Q: What is the target?

A: It is a Flavobacteriales protein containing a transcription elongation factor GreA/GreB C-terminal domain. The site spans helices, strands and loops, with both polar and hydrophobic side chains.

Q: The target sequence is: MKNLKPIILLSEYQELRDLIKRNPNESKQLSEELDRAIVIKEEELNKKIIRVGSEVEFEVVKTKTKMKIQLVLPEESNLKAQKVSIFAPLGTALIGFSENDEVEWDMPGGKMLLKILKVSNEHLEI

The binder is a nanobody, numbered sequentially, and it starts as: QVQLVESGGGSVQAGGSLRLSCAASGKTYSISAMGWFRQAPGKEREGVAALEVYLDIPYYADSVKGRFTVSLDNAKNTVYLQMNSLKPEDTALYYCAALTGGSSGWGPRSSYYYWGQGTQVTVSA

Structure prediction before any mutation:
């Protein structure tokens, strides 16, 4: 539901804001999500929060289709490797949310509901 | 920036087929969806077909379902519109558009960031 707010680590929030500044035409949706985000410090960070670099397994609720992606910076995007840019509507829909959350994903035909099944962050340094 | 170049327009008799192409260049890693709009003289621009690029999910306007097919090549930089069973009502200037994040929806509203110059499709009775 859209009442959930994304939870973003302070240092990463600042990095994302810098990225948005350099790419204003490609980042409007991400900017809107960050405007409503809850910003936390490292000691508050939960291992199941989706961040840049996270591996995410989710289900499209309507179709029950399961997908696994890695959330990445725009320059690292690679569809064959299922690396999804933070600027893409799918990436923006996922950032800052956690396992078991349901989030809306904007598509050409309308919004779809995604259920986050698993978040893997052990490859991230913090 | 993303630049879009359309091709493949032309004239055809009703019942015929055409294939439009749209090649994207520039910061193409930022594209999340590509699609086609059209505008007939004196009418508002309307959405025709679009493709979400990560899950390859198509969307079609009701007026073209079953007749038009949108697709993306393996490089993910070129989107196609295969138009079959063309009708005079399909006559329009066809535009390619790319969504680079940002807004919700893919309809005729202004959620798209980059547009091509358009390619003319004319269908005679």
């Amino acid at each position: 539901m859209k009442n959930l707010k994304p939870i973003i680590l302070l240092s990463e929030y600042q990095e994302l804001r810098d990225l948005i500044k350099r790419n204003p035409n490609e980042s409007k949706q991400l900017s809107e999500e960050l405007d409503r985000a809850i910003v936390i410090k490292e000691e508050e960070l939960n291992k199941k929060i989706i961040r840049v670099g996270s591996e995410v397994e989710f289900e499209v609720v309507k179709t029950k289709t399961k997908m696994k992606i890695q959330l990445v910076l725009p320059e690292e995007s690679n569809l064959k490797a299922q690396k999804v840019s933070i600027f893409a509507p799918l990436g923006t829909a996922l950032i800052g949310f956690s396992e078991n959350d349901e989030v809306e994903w904007d598509m050409p035909g309308g919004k779809m509901l995604l259920k986050i099944l698993k978040v893997s962050n052990e490859h991230l340094e913090i | 920036q993303v630049q879009l170049v359309e091709s493949g327009g032309g004239s055809v008799q009703a019942g015929g087929s055409l294939r439009l192409s749209c090649a994207a260049s520039g910061k193409t890693y930022s594209i999340s969806a590509m699609g086609w709009f059209r505008q007939a003289p004196g009418k508002e621009r309307e959405g025709v077909a679009a493709l979400e690029v990560y899950l390859d999910i198509p969307y079609y306007a009701d007026s073209v379902k079953g007749r038009f097919t949108v697709s993306l090549d393996n490089a993910k930089n070129t989107v196609y519109l295969q138009m079959n069973s063309l009708k005079p009502e399909d006559t329009a200037l066809y535009y390619c558009a790319a969504l680079t994040g940002g807004s919700s929806g893919w309809g005729p509203r202004s959620s798209y960031y980059y547009w091509g110059q358009g390619t003319q499709v004319t269908v005679s009775a």

What are the answers based on?

A: Every structure and outcome here is a computer prediction, and none is an experimental measurement. Each variant is compared with the baseline, the best design up to that point.

Q: What does Tyr113Phe do in the binder's CDR3?

A: Predicted binding is essentially unchanged. The starting design has no well-defined position on the target, and Phe113, which lacks the tyrosine hydroxyl, finds no consistent contact. The start remains the baseline.

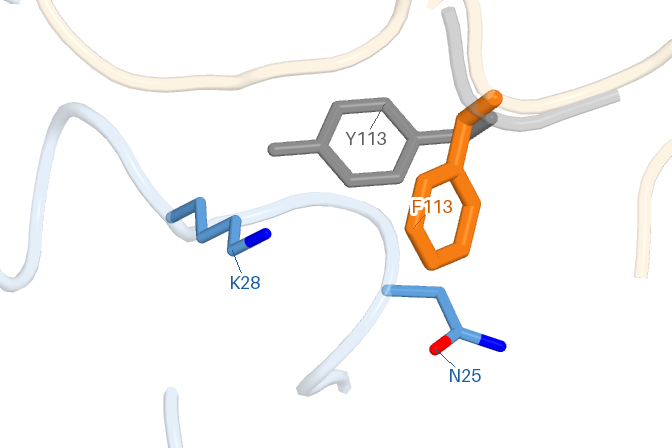
Tyr113Phe near target Asn25 and Lys28, with the old side chain gray, the new one orange and target residues blue. Dashes in these pictures mark polar contacts in a single prediction; the description keeps to bonds found in a majority of the models.

Q: And Gly105Asp, in the same loop?

A: It is predicted to leave binding about the same. The substitution adds a negative charge, but Asp105 has no steady partner on the target, and it is not kept.

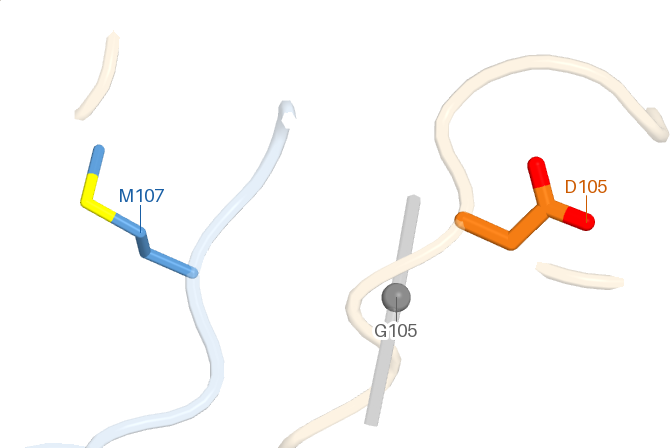
Gly105Asp near target Met107.

Q: What about Ser30Leu in CDR1?

A: This variant is predicted to bind much more tightly and becomes the baseline. Where the pose was uncertain, Leu30 now rests against target Glu26. Glutamate has a nonpolar stretch below its charged tip, which leucine can probably cover better than a small, polar serine.

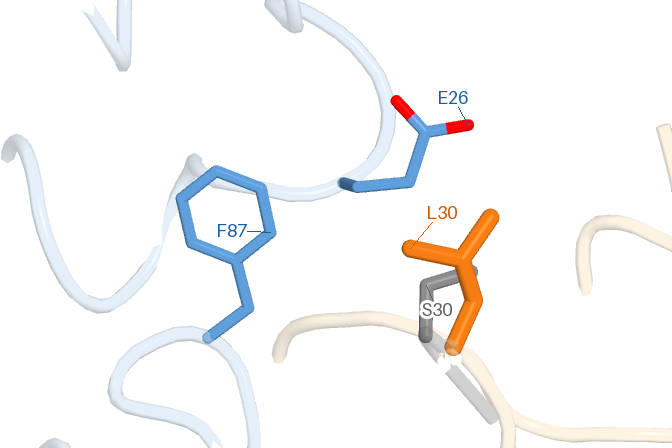
Ser30Leu with target Glu26 and Phe87.

Q: How does Leu55Phe fare in CDR2?

A: It is predicted to strengthen binding greatly and is carried forward. Leu55 lay against target Phe58, Met67 and Trp105. Phe55 keeps the last two and adds Ile69, Gln82 and Leu90, suggesting that a broad ring fills this mostly hydrophobic patch better.

Binder Tyr54 also gains hydrogen bonds to target Ser77 and the Ser85 backbone, while binder Tyr29 loses its backbone bond to Ser77. Binder Trp106 forms a backbone-to-backbone bond with target Pro108.

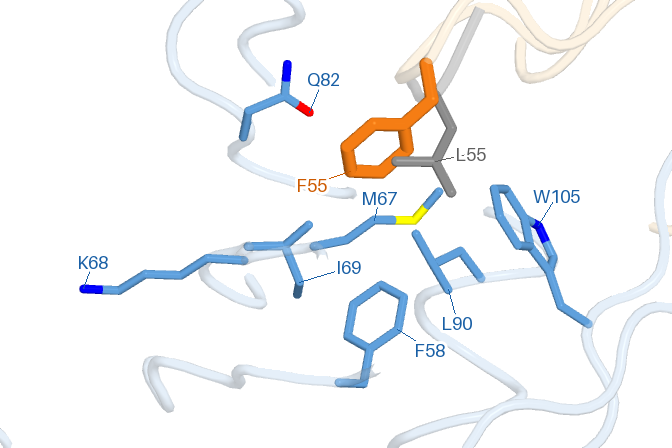
Leu55Phe among target Phe58, Met67, Ile69, Gln82, Leu90 and Trp105.

Q: What if Leu30Thr, Ser104Thr and Gly105Lys come together?

A: The combination is predicted to bind more weakly and is dropped. Thr30 still meets target Glu26, and Thr104 reaches target Asp106 where serine had no steady partner. Lys105 loses the glycine's light touch on target Met107 and Pro108. The smaller nonpolar surface at position 30 may matter, but no single substitution can be blamed.

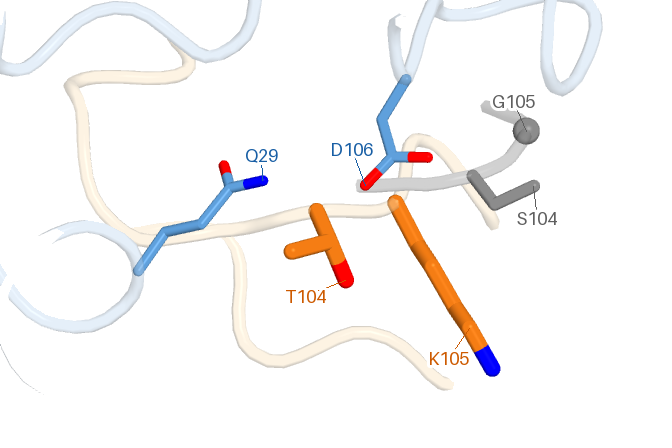
Ser104Thr and Gly105Lys near target Gln29 and Asp106, with the old binder laid onto the new pose.

Q: What does Tyr114Lys do in CDR3?

A: Predicted binding hardly shifts, so the baseline stays. Tyr114 hydrogen-bonds to target Glu26, whereas Lys114 makes no lasting contact despite its complementary charge. That hydrogen bond appears dispensable in this design.

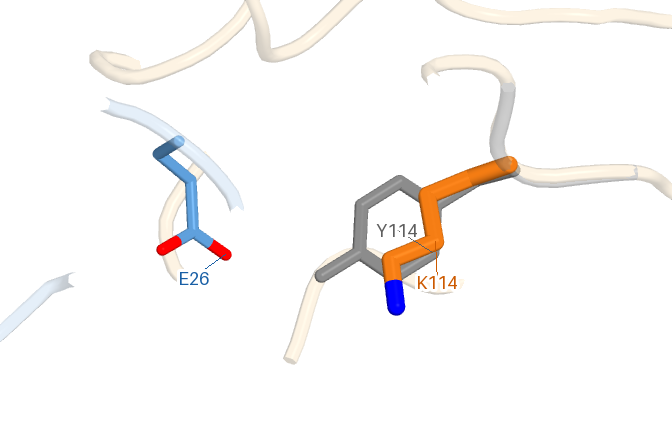
Tyr114Lys beside target Glu26.

Q: And Thr100Ser, Gly105Thr and Trp106Phe together in CDR3?

A: This variant is predicted to bind more tightly, and all three substitutions enter the baseline. Thr100 only grazed target Asn25 and Glu26, while Ser100 sits against Glu26 and hydrogen-bonds to its backbone. Thr105 brushes target Asp106, Met107, Pro108 and Gly110. Phe106 gives up the tryptophan's contacts with Pro108.

Binder Glu52 and Ser104 now meet Pro108, and Ser104 bonds to the target's Met107 backbone. Binder Ala33 leaves Pro108, and binder Tyr112 leaves target Lys28. The loop seems to settle differently, though the credit cannot be divided among the substitutions.

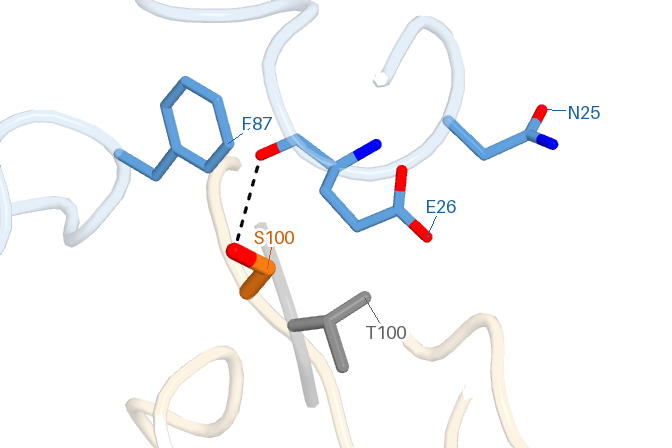
Thr100Ser with target Asn25, Glu26 and Phe87.

Q: What comes of combining Tyr54Arg, Gly102Leu and Tyr113Phe?

A: Together they are predicted to weaken binding severely, leaving no reliable pose, and are discarded. In the baseline, Tyr54 lies against target Leu79 and Val84 and hydrogen-bonds with Ser77, Gln82 and Ser85. The Gly102 backbone bonds to target Gln29, and Tyr113 bonds to target Asn25. Three contact points change at once, so any of them could be responsible.

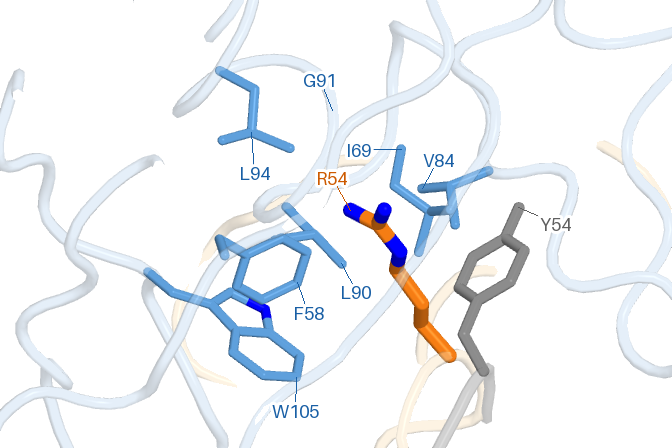
Tyr54Arg, laid onto the earlier pose, near target Phe58, Ile69, Val84, Leu90 and Trp105.

Q: How about Ser100Arg?

A: It is predicted to bind far more weakly and is set aside. The serine's hydrogen bond to the target's Glu26 backbone disappears, and Arg100 merely skims target Asn25, Glu26 and Phe87. Binder Tyr113 loses Asn25, and binder Glu52 loses target Pro108. Arginine is probably too long for this close approach, even with an acidic residue nearby.

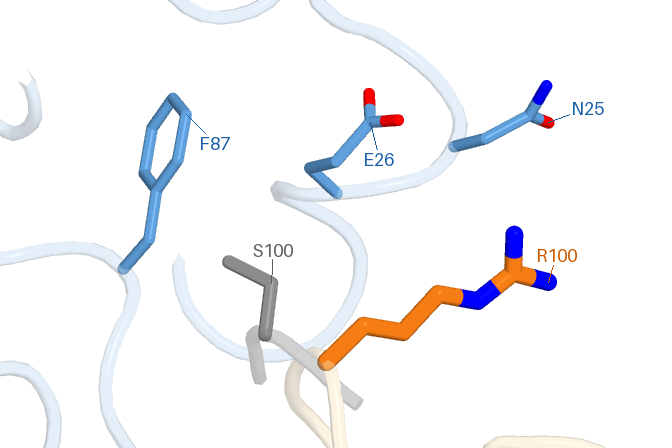
Ser100Arg with target Asn25, Glu26 and Phe87.

Q: What happens with Tyr29Pro in CDR1?

A: The variant is predicted to bind much more weakly, with no dependable pose, so Tyr29 stays. The tyrosine leans on target Pro74 and Glu75. Proline removes that large ring and restricts the backbone, and either change could unsettle the loop.

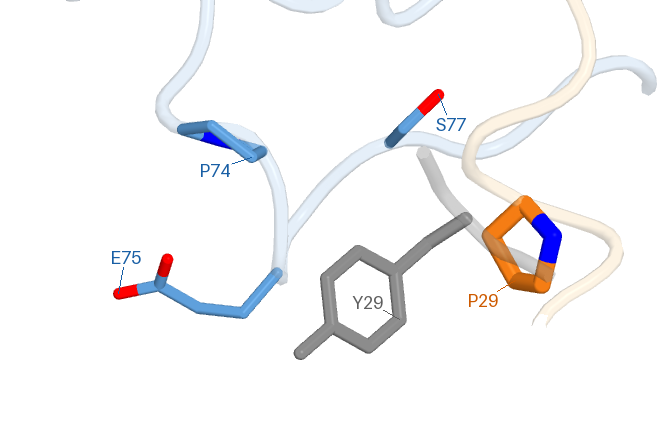
Tyr29Pro near target Pro74, Glu75 and Ser77.

Q: And Gly102Tyr, in CDR3?

A: This substitution is predicted to weaken binding sharply and is not retained. Tyr102 reaches target Pro89, Met107 and Pro108, but the glycine's backbone bond to target Gln29 is gone. Binder Ser104 loses Met107 and Pro108, and binder Tyr54 loses its bond to target Ser77, although binder Tyr29 gains one to target Glu75. The ring seems to make its contacts by displacing others.

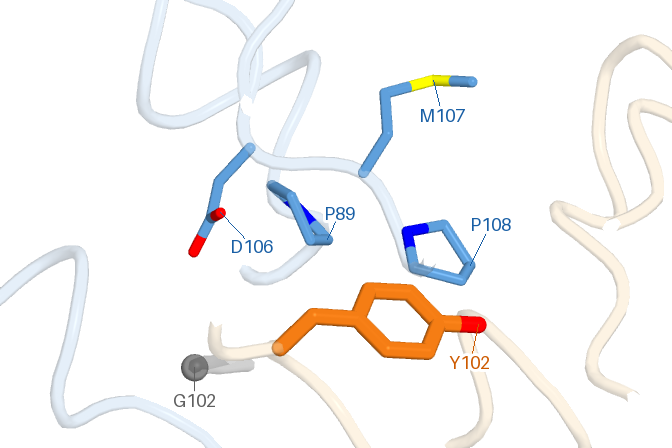
Gly102Tyr near target Pro89, Asp106, Met107 and Pro108, with the old binder laid onto the new pose.

Q: What does Ser104Asp do?

A: It is predicted to bind a great deal more weakly, so Ser104 remains. Serine hydrogen-bonds to the target's Met107 backbone and touches Pro108, while aspartate holds neither. Binder Glu52 also loses Pro108, though binder Tyr29 gains a bond to target Glu75. Aspartate normally cannot donate a hydrogen bond, and nearby target Asp106 may repel it.

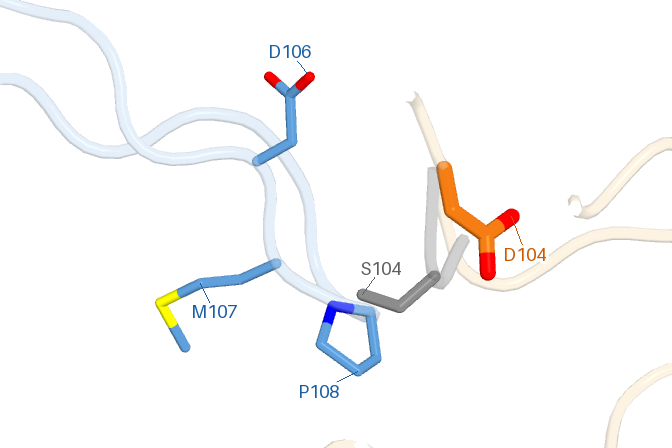
Ser104Asp with target Asp106, Met107 and Pro108.

Q: What about Leu99His, near the start of CDR3?

A: Histidine is predicted to weaken binding substantially and is not adopted. Leu99 has only slight contact with target Pro89, whereas His99 presses against it. Binder Gly101 and Ser104 even gain hydrogen bonds to the backbones of target Gln29 and Asp106, respectively. The contacts do not explain this outcome.

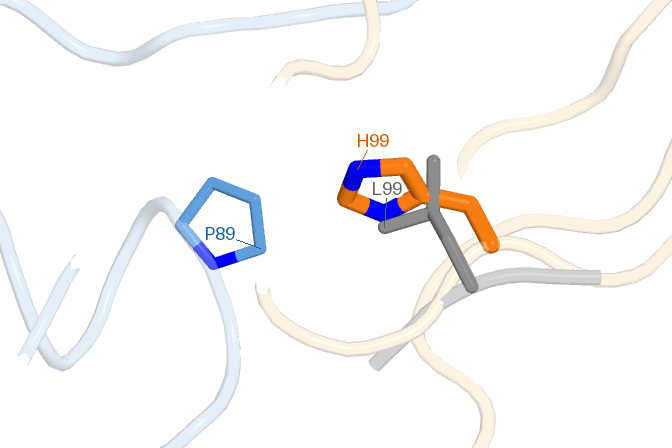
Leu99His beside target Pro89.

Q: How does Ser100Gln fare?

A: This variant is predicted to bind far more weakly, and the baseline stands. Gln100 hydrogen-bonds to the backbone of target Asn25 instead of Glu26, and binder Tyr114 no longer rests against Glu26. As with arginine, a longer side chain seems to suit this spot poorly.

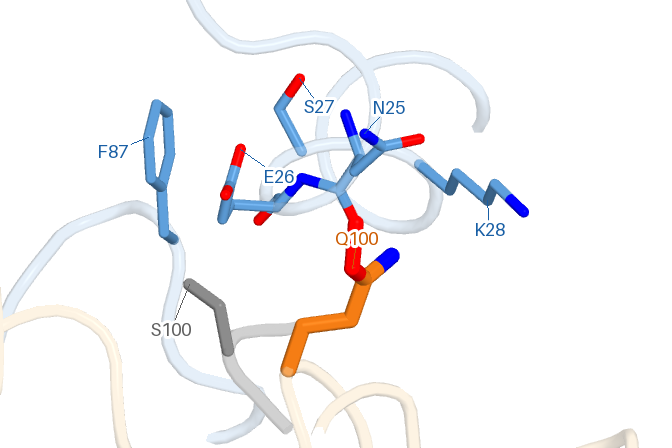
Ser100Gln near target Asn25, Glu26, Ser27, Lys28 and Phe87.

Q: And Tyr54Lys, in CDR2?

A: Lysine is predicted to weaken binding drastically, leaves the pose unresolved and is rejected. It lacks both the ring that covers target Leu79 and Val84 and the hydroxyl available to Ser77 and the Ser85 backbone. This single substitution suggests that Tyr54 is an anchor, and that a flexible, positive side chain fits its partly hydrophobic surroundings badly.

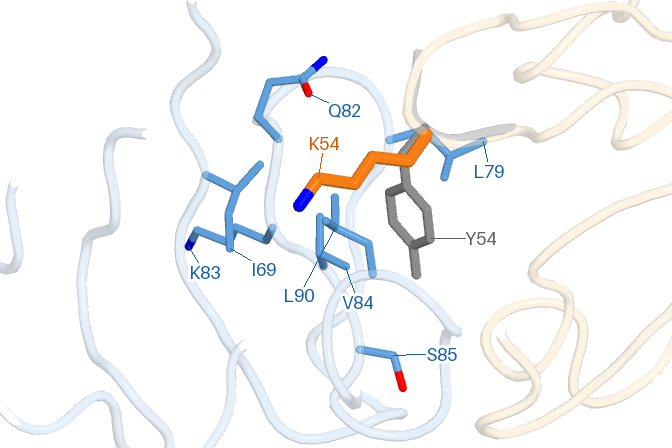
Tyr54Lys, laid onto the earlier pose, among target Ile69, Leu79, Gln82, Val84, Ser85 and Leu90.

Q: Which design comes out best overall?

A: The one carrying Ser30Leu, Leu55Phe, Thr100Ser, Gly105Thr and Trp106Phe. It is predicted to bind far more tightly than the start, with a confidently modelled interface.

Its sequence is: QVQLVESGGGSVQAGGSLRLSCAASGKTYLISAMGWFRQAPGKEREGVAALEVYFDIPYYADSVKGRFTVSLDNAKNTVYLQMNSLKPEDTALYYCAALSGGSSTFGPRSSYYYWGQGTQVTVSA

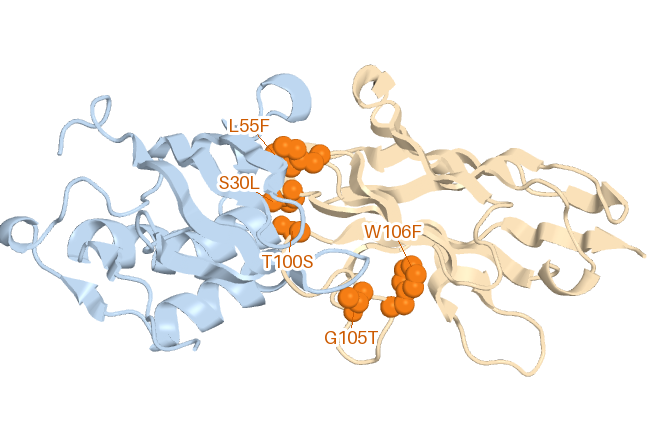
The final complex, with the target pale blue, the binder pale orange and the side chains that differ from the start as orange spheres.

Q: What does this target want from a binder?

A: The predictions favor two aromatic anchors in CDR2: Phe55 in the hydrophobic patch around target Met67, Ile69, Leu90 and Trp105, and Tyr54 combining ring contacts with hydrogen bonds. In CDR1, they favor Tyr29 against target Pro74 and Glu75, and a nonpolar Leu30 against target Glu26 and Phe87.

In CDR3, they favor small residues that hydrogen-bond at close range: Ser100 to target Glu26, Gly102 through its backbone to target Gln29, and Ser104 to target Met107. Leu99 is best kept, for unclear reasons, while position 114 appears more tolerant.

They argue against long side chains at binder position 100, bulk at 102, aspartate at 104, proline at 29 and positive charge in place of Tyr54. Extra contacts, or a charge opposite to a nearby target residue, do not by themselves improve predicted binding.